Client: What is the target?

Consultant: It is a BlaI/MecI/CopY family transcriptional regulator from Eubacteriales, possibly just one domain of it. The site combines a strand and its adjoining loop with nearby helices.

Client: The target sequence is: MEDTRLGVVESRFADIIWQHEPLTSGELVKLCGEELEWKKSTTYTVLKKLCDKGIFQNQNGMVTSRISKQELHAAQSRKFVEDTFEGSLPAFIAAFATQKALSQGEIAEIRRMIDGFDEKRKR

The starting nanobody is: QVQLVESGGGLVQAGGSLRLSCAASRRTSSIFVMAWFRQAPGKEREFVAKILLKFGVTTYGDSVKGRFTISRDNAEYLVYLQMDSLKPEDTAVYYCAAGPTGPGAYDPEEYDYWGQGTQVTVSS

Predicted complex (target, then binder):
Amino acid sequence: MEDTRLGVVESRFADIIWQHEPLTSGELVKLCGEELEWKKSTTYTVLKKLCDKGIFQNQNGMVTSRISKQELHAAQSRKFVEDTFEGSLPAFIAAFATQKALSQGEIAEIRRMIDGFDEKRKR
Amino acid sequence: QVQLVESGGGLVQAGGSLRLSCAASRRTSSIFVMAWFRQAPGKEREFVAKILLKFGVTTYGDSVKGRFTISRDNAEYLVYLQMDSLKPEDTAVYYCAAGPTGPGAYDPEEYDYWGQGTQVTVSS
Repeated sequence: MEDTRLGVVESRFADIIWQHEPLTSGELVKLCGEELEWKKSTTYTVLKKLCDKGIFQNQNGMVTSRISKQELHAAQSRKFVEDTFEGSLPAFIAAFATQKALSQGEIAEIRRMIDGFDEKRKR
Repeated sequence: QVQLVESGGGLVQAGGSLRLSCAASRRTSSIFVMAWFRQAPGKEREFVAKILLKFGVTTYGDSVKGRFTISRDNAEYLVYLQMDSLKPEDTAVYYCAAGPTGPGAYDPEEYDYWGQGTQVTVSS
């Protein structure tokens, strides 16, 4: 079972790990107390949850990621488009644009990204 | 112990296609990413593609982007490499590899398990 969903609070927690890994679970508890105002028990409960999802691992008290932030975002994006738009990226973009018009800056940036992916557009 | 078995190599003309397969002999938590590397005579082993088995996220080496596709069978630790638009430069021994994490997995040293390799030869 793929489990790519993170809540807002879980995402902040995950960022702490990605920014500081490798770190001990004790260091993680300290950081989460400072940045999230979490109790030790909350930190361990959420860490176990995200380890069970396969996002992080805790090996003898050393916490590291099994998937990068970018890799997780790619998985989340693919799953959303597959599940809701039958794998159609154009359909997703059209639906997004219905709620919020794309700015000229966004359009230009997307064009640059598409051009960078498309080797078939050789000069 | 885990064994990786490659198949599907062979001789093909430039512009042609081949599909490689790699099967892991058993499931283990230490197999989180599977990848293909290749080694041409006299060259170092080169990263080709990887896939994170749980999440399906794929990554490709620059020399094969747009031509090669890595995929998995969800129910089995079985990975495929579809190689299209093959060039003589793609001639190499292709190795399947498996390891425990996605980050940093471009380096052969990050992989715990390796197959024996399968020869791919692309004639001009």

How does it sit?

Consultant: Its CDR1 and CDR3 meet target R66, while CDR2 lies against target I67, E71 and A75. Numbering is sequential along each chain, not an antibody scheme. All structures and outcomes here are computed, and none has been tested experimentally.

Client: Each candidate mutates the parent, the best binder so far. How does T58L/T101E do?

Consultant: It scores below the parent. T58 in CDR2 has no stable contact, and T101 in CDR3 only grazes target Q57, S65 and R66. Glutamate might seem to suit that arginine, but the candidate has no reliable pose, and the old contacts don't explain the loss.

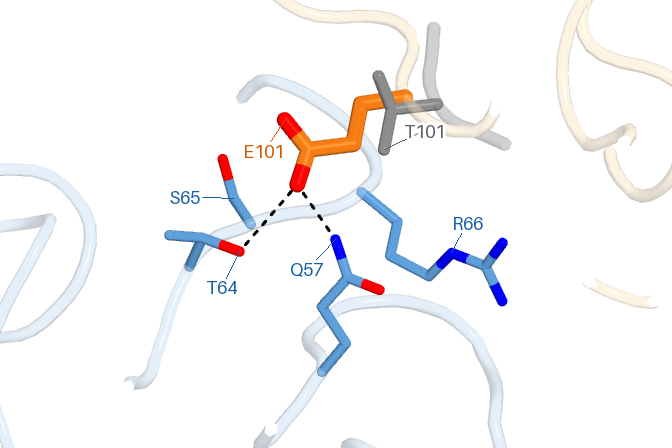
T101E beside target Q57, S65 and R66, with the old side chain gray, the new one orange and target residues blue. In every panel, a dashed line is a polar contact in that particular model; the text counts only contacts that most of the models share.

Client: What about F32K in CDR1?

Consultant: Predicted binding is greatly reduced. F32 rests against target R66, and aromatic rings pair well with arginine's flat, charged end. Lysine removes the ring and brings a like charge, which may be why no convincing pose remains.

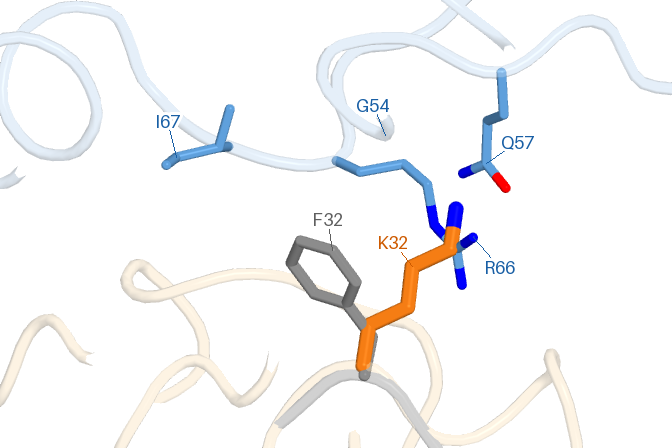
F32K with target G54, Q57, R66 and I67.

Client: And F55V in CDR2?

Consultant: It scores far below the parent, with no dependable placement. F55 nestles among target D3, T4, G54, I67 and A75. Valine is also hydrophobic, but probably too short to span that patch.

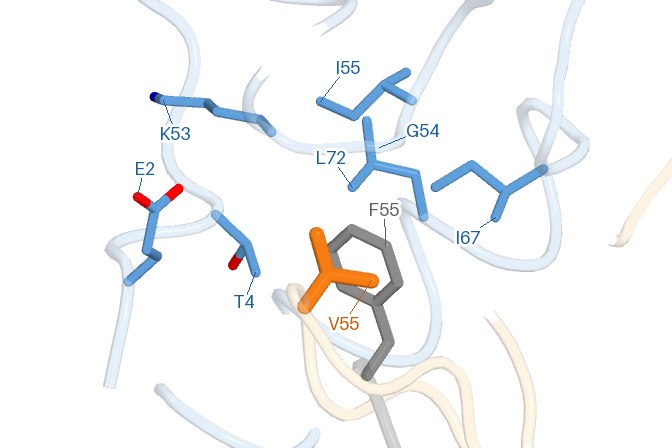
F55V with target T4, G54, I55 and I67.

Client: How does F32M fare?

Consultant: It is computed to be strongly unfavorable, and its pose is uncertain. Methionine adds no charge, so repulsion cannot be the whole story at this position. The flat ring against target R66 seems to matter.

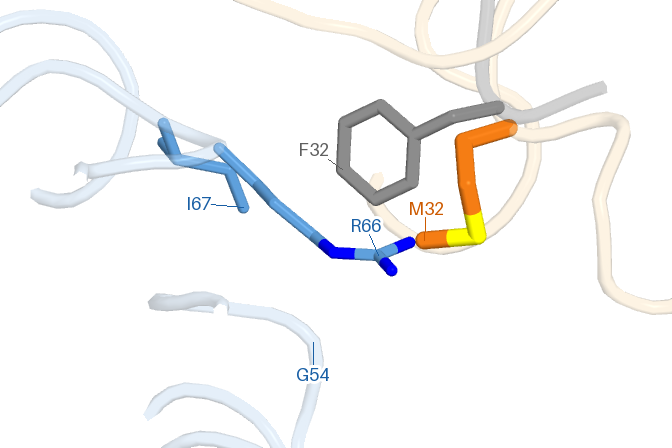
F32M with target G54, R66 and I67.

Client: What happens with L52F/F55Y/G56P, all in CDR2?

Consultant: The candidate is much less likely to bind, by the model, and finds no clear pose. L52 lies against target I67 and E71, and G56 hydrogen-bonds through its backbone to target R78. Extra bulk at 52, a hydroxyl in the patch around binder F55, or proline's rigid backbone could each be responsible.

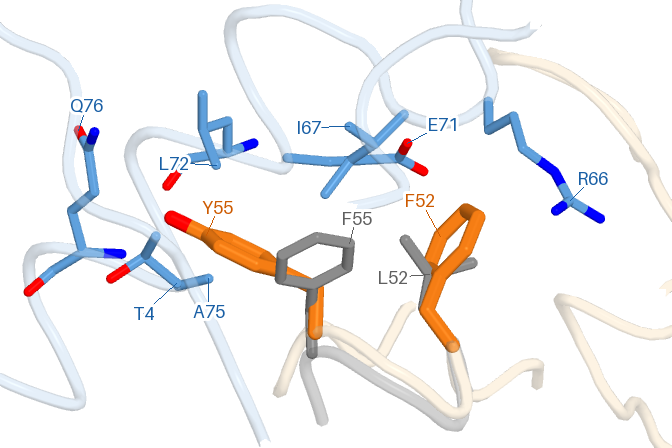
L52F and F55Y with target T4, I67, E71 and A75.

Client: And L52Y/T58Q/T101D?

Consultant: These mutations are expected to reduce affinity sharply, and no pose is trustworthy. T58 and T101 have little contact to lose, while tyrosine may crowd target I67 and E71 where leucine fits. The three effects cannot be separated here.

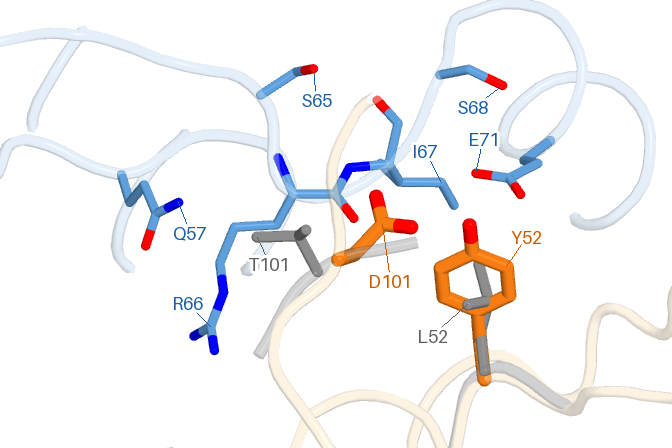
L52Y and T101D with target Q57, R66, I67 and E71.

Client: What does F32L/P103Y do?

Consultant: It falls far below the parent, without a settled pose. It removes the ring beside target R66 and puts a large one in CDR3, where compact P103 touches target R66, I67 and S68. Either could disturb the fit.

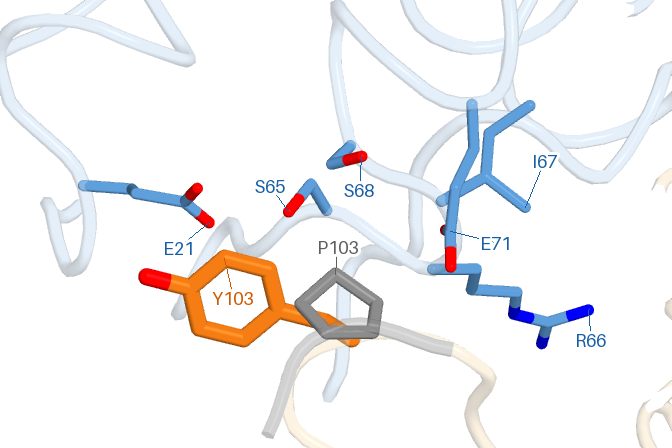
P103Y with target S65, R66, I67 and S68.

Client: And F32L alone?

Consultant: Predicted binding is again much reduced, and the pose is unresolved. This mutation suffices for a large loss, so the previous candidate says little about Y103. Branched leucine apparently cannot replace a flat face against target R66.

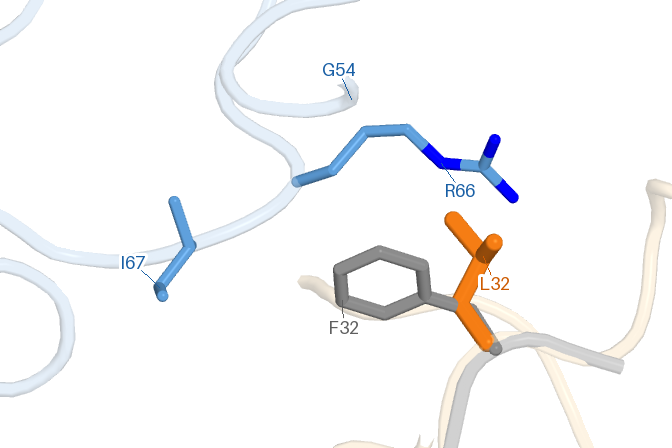
F32L with target G54, R66 and I67.

Client: What about F32Y/L52P?

Consultant: The pair is computed to be very unfavorable, with no credible pose. Tyrosine keeps the ring that meets target R66. Proline gives up leucine's reach toward target I67 and E71 and may distort CDR2, making it the likelier cause, though it is not isolated.

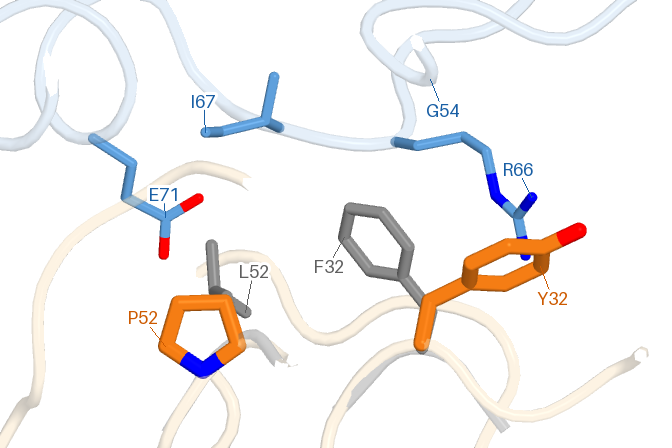
F32Y and L52P with target G54, R66, I67 and E71.

Client: How is L52H/T58L/G102A?

Consultant: It scores far below the parent and cannot be placed reliably. Histidine brings a polar ring to leucine's spot on target I67. G102 in CDR3 bonds backbone to backbone with target R66, where even a methyl might intrude. The blame could be shared.

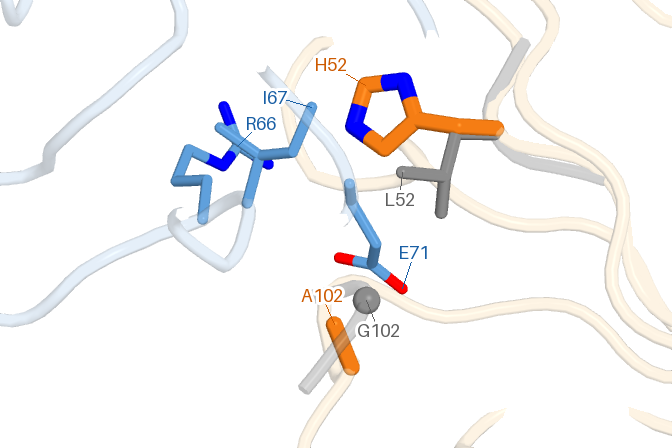
L52H and G102A with target R66, I67 and E71.

Client: And K54R/V57A/G102T?

Consultant: That candidate is far less likely to bind, by the model, and lacks a firm pose. In CDR2, K54 hydrogen-bonds to the backbone of target K53, and V57 covers target E71 and A75. Arginine changes the bonding geometry, alanine covers less, and threonine may strain the backbone at binder 102. None is isolated.

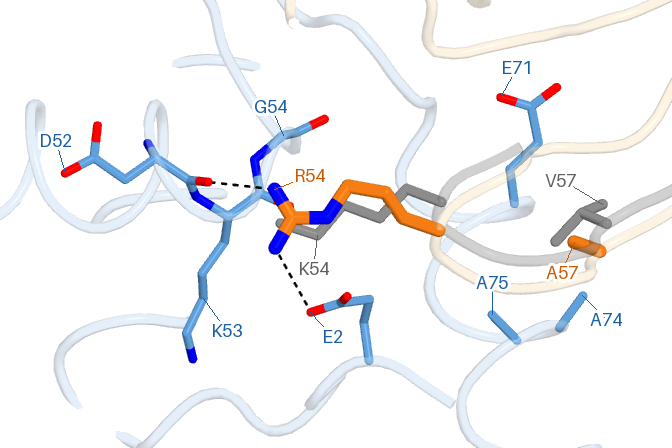
K54R and V57A with target K53, G54, E71 and A75.

Client: What does P103T do?

Consultant: Predicted binding is improved, and this becomes the parent. Proline only leans on target R66, I67 and S68. Threonine still touches S68, but hydrogen-bonds to target S65 and the backbones of I67 and S68, and pairs backbone to backbone with R66. Binder T101 also gains a hydrogen bond to target Q57. Threonine offers a hydroxyl and a backbone NH, both absent in proline, which plausibly suits this exposed stretch of backbone.

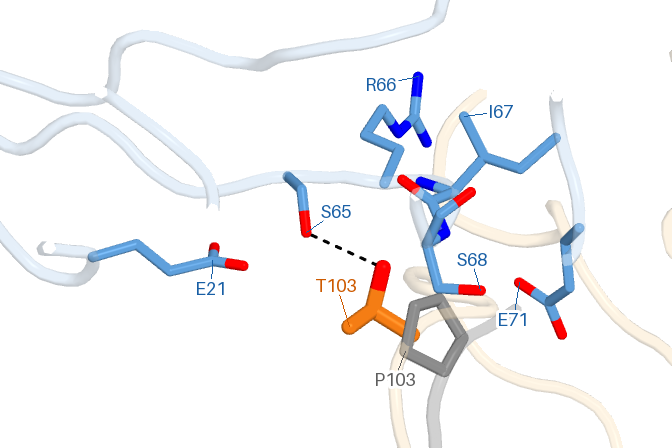
P103T with target S65, R66, I67 and S68.

Client: On that parent, how is S29T/V57H/P100K?

Consultant: It scores far lower, with no well-defined pose. S29 in CDR1 and P100 in CDR3 both hydrogen-bond to target R66 through their backbones. Lysine might repel that arginine or loosen the loop, and histidine may fit poorly on target E71 and A75, but the cause remains open.

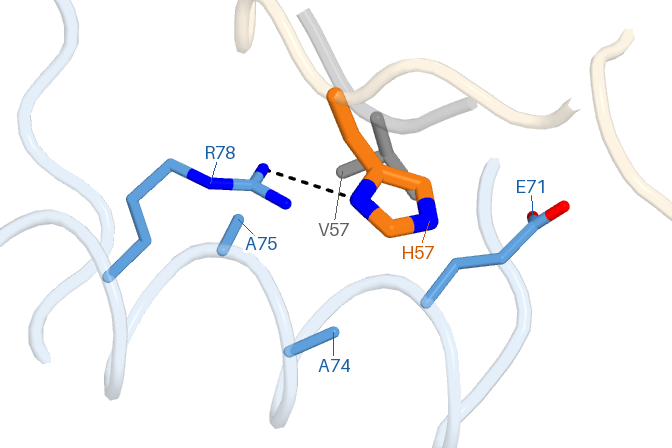
V57H with target E71, A74, A75 and R78.

Client: And L52Y/T103P?

Consultant: The pair is expected to reduce affinity greatly, and the pose becomes doubtful. Restoring proline removes the groups that bond to target S65 through S68. Yet the starting design docks with proline there, so tyrosine's bulk against target I67 and E71 probably hurts too.

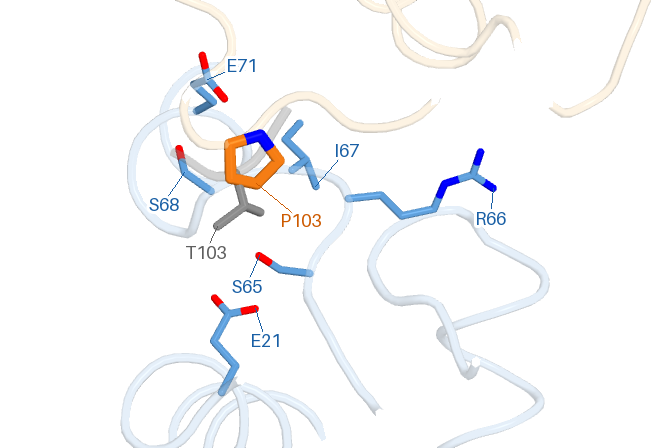
T103P with target S65, R66, I67 and S68.

Client: What about F32N/G102N?

Consultant: It is computed to be highly unfavorable, leaving no reliable arrangement. Both positions meet target R66, one by its ring and one by its backbone. Losing the ring fits the earlier losses at 32, so the effect at 102 is unclear.

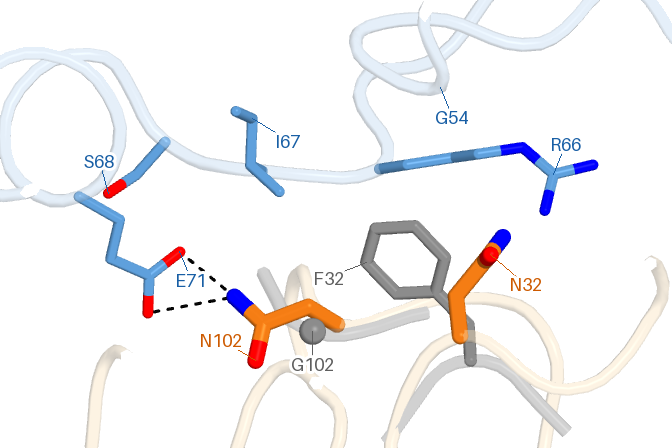
F32N and G102N with target G54, R66 and I67.

Client: How does S29D/F32Y fare?

Consultant: It scores above the parent and replaces it. D29 keeps the backbone hydrogen bond to target R66 and adds a salt bridge with it. Y32 stays against R66, and now also touches target G54 and hydrogen-bonds to its backbone. Binder K54 trades its hydrogen bond to target K53 for packing against K53 and G54. An opposite charge and a hydroxyl-bearing ring both make chemical sense here, but neither earns the credit alone.

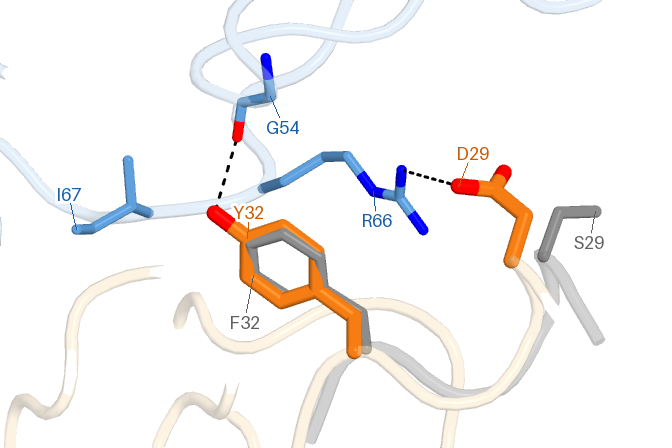
S29D and F32Y with target G54, R66 and I67.

Client: And G102F?

Consultant: Predicted binding is heavily reduced, with no persuasive pose. Glycine's backbone pairs with that of target R66, and this close approach probably leaves no room for a ring or needs glycine's flexibility. Either reading fits the candidates with alanine, threonine and asparagine there.

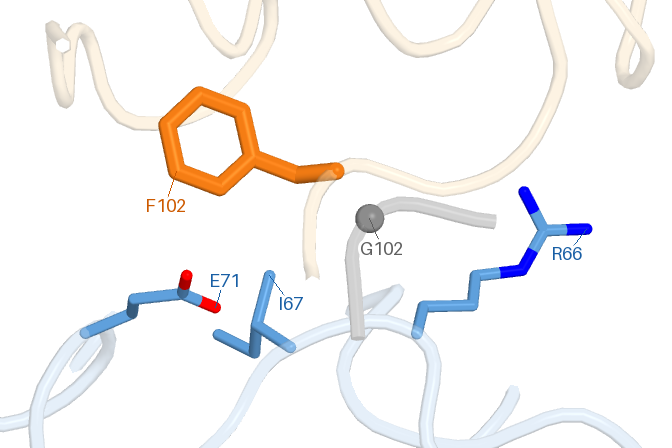
G102F with target R66, I67 and E71.

Client: What about G56K/D107E/E110Y?

Consultant: The candidate is more likely to bind, by the model, and is carried forward. In this parent G56 has no stable contact, whereas K56 recovers the backbone hydrogen bond to target R78 seen at the start. Binder K54 moves its salt bridge from target E2 to D3, packing against D3 and leaving target G54. Binder F55 also shifts from E2 to D3. CDR3 positions 107 and 110 make no lasting contact before or after. CDR2 may settle better, but the contacts don't show which mutation helps.

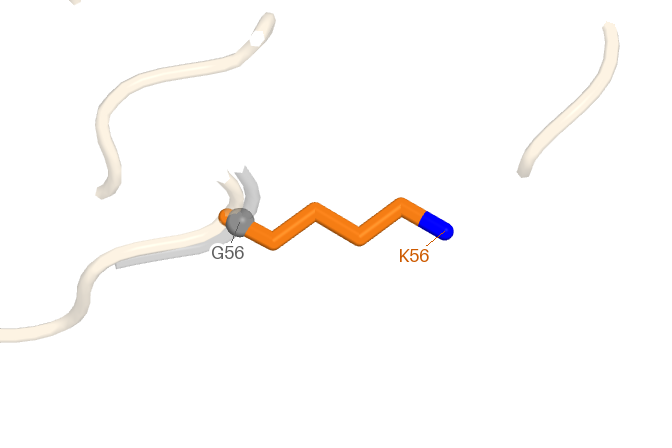
G56K, with no target residue close enough to be drawn.

Client: Which design is best overall?

Consultant: The one carrying S29D/F32Y/G56K/P103T/D107E/E110Y. It scores far above the start, though its predicted interface is only moderately confident.

Its sequence is: QVQLVESGGGLVQAGGSLRLSCAASRRTDSIYVMAWFRQAPGKEREFVAKILLKFKVTTYGDSVKGRFTISRDNAEYLVYLQMDSLKPEDTAVYYCAAGPTGTGAYEPEYYDYWGQGTQVTVSS

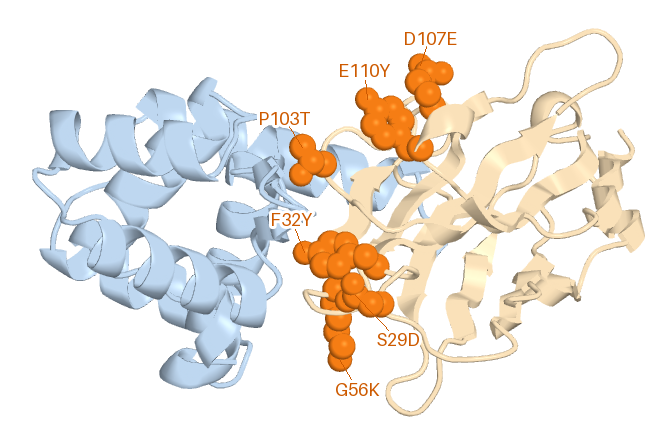
The final complex, with the target pale blue, the binder pale orange and side chains that differ from the start as orange spheres.

Client: So what does this target want from a binder?

Consultant: The predictions favor surrounding target R66. That means an aromatic ring at binder 32, with tyrosine alongside aspartate at 29 in the best design, and backbone hydrogen bonds from binder P100 and G102. At binder 103 they favor threonine, small and polar, bonding along target S65 through S68, while binder T101 reaches target Q57.

In CDR2, they favor keeping the large hydrophobic F55 against target T4, G54 and I67, with L52 and V57 covering target I67, E71 and A75. Binder K50 and K54 supply salt bridges to target E71 and D3, though neither is tested alone.

They argue against nonaromatic residues at binder 32, shrinking 55 to valine, and adding a side chain at 102, most clearly a bulky one. Rings or proline at binder 52 also look unfavorable, although those appear only alongside other mutations.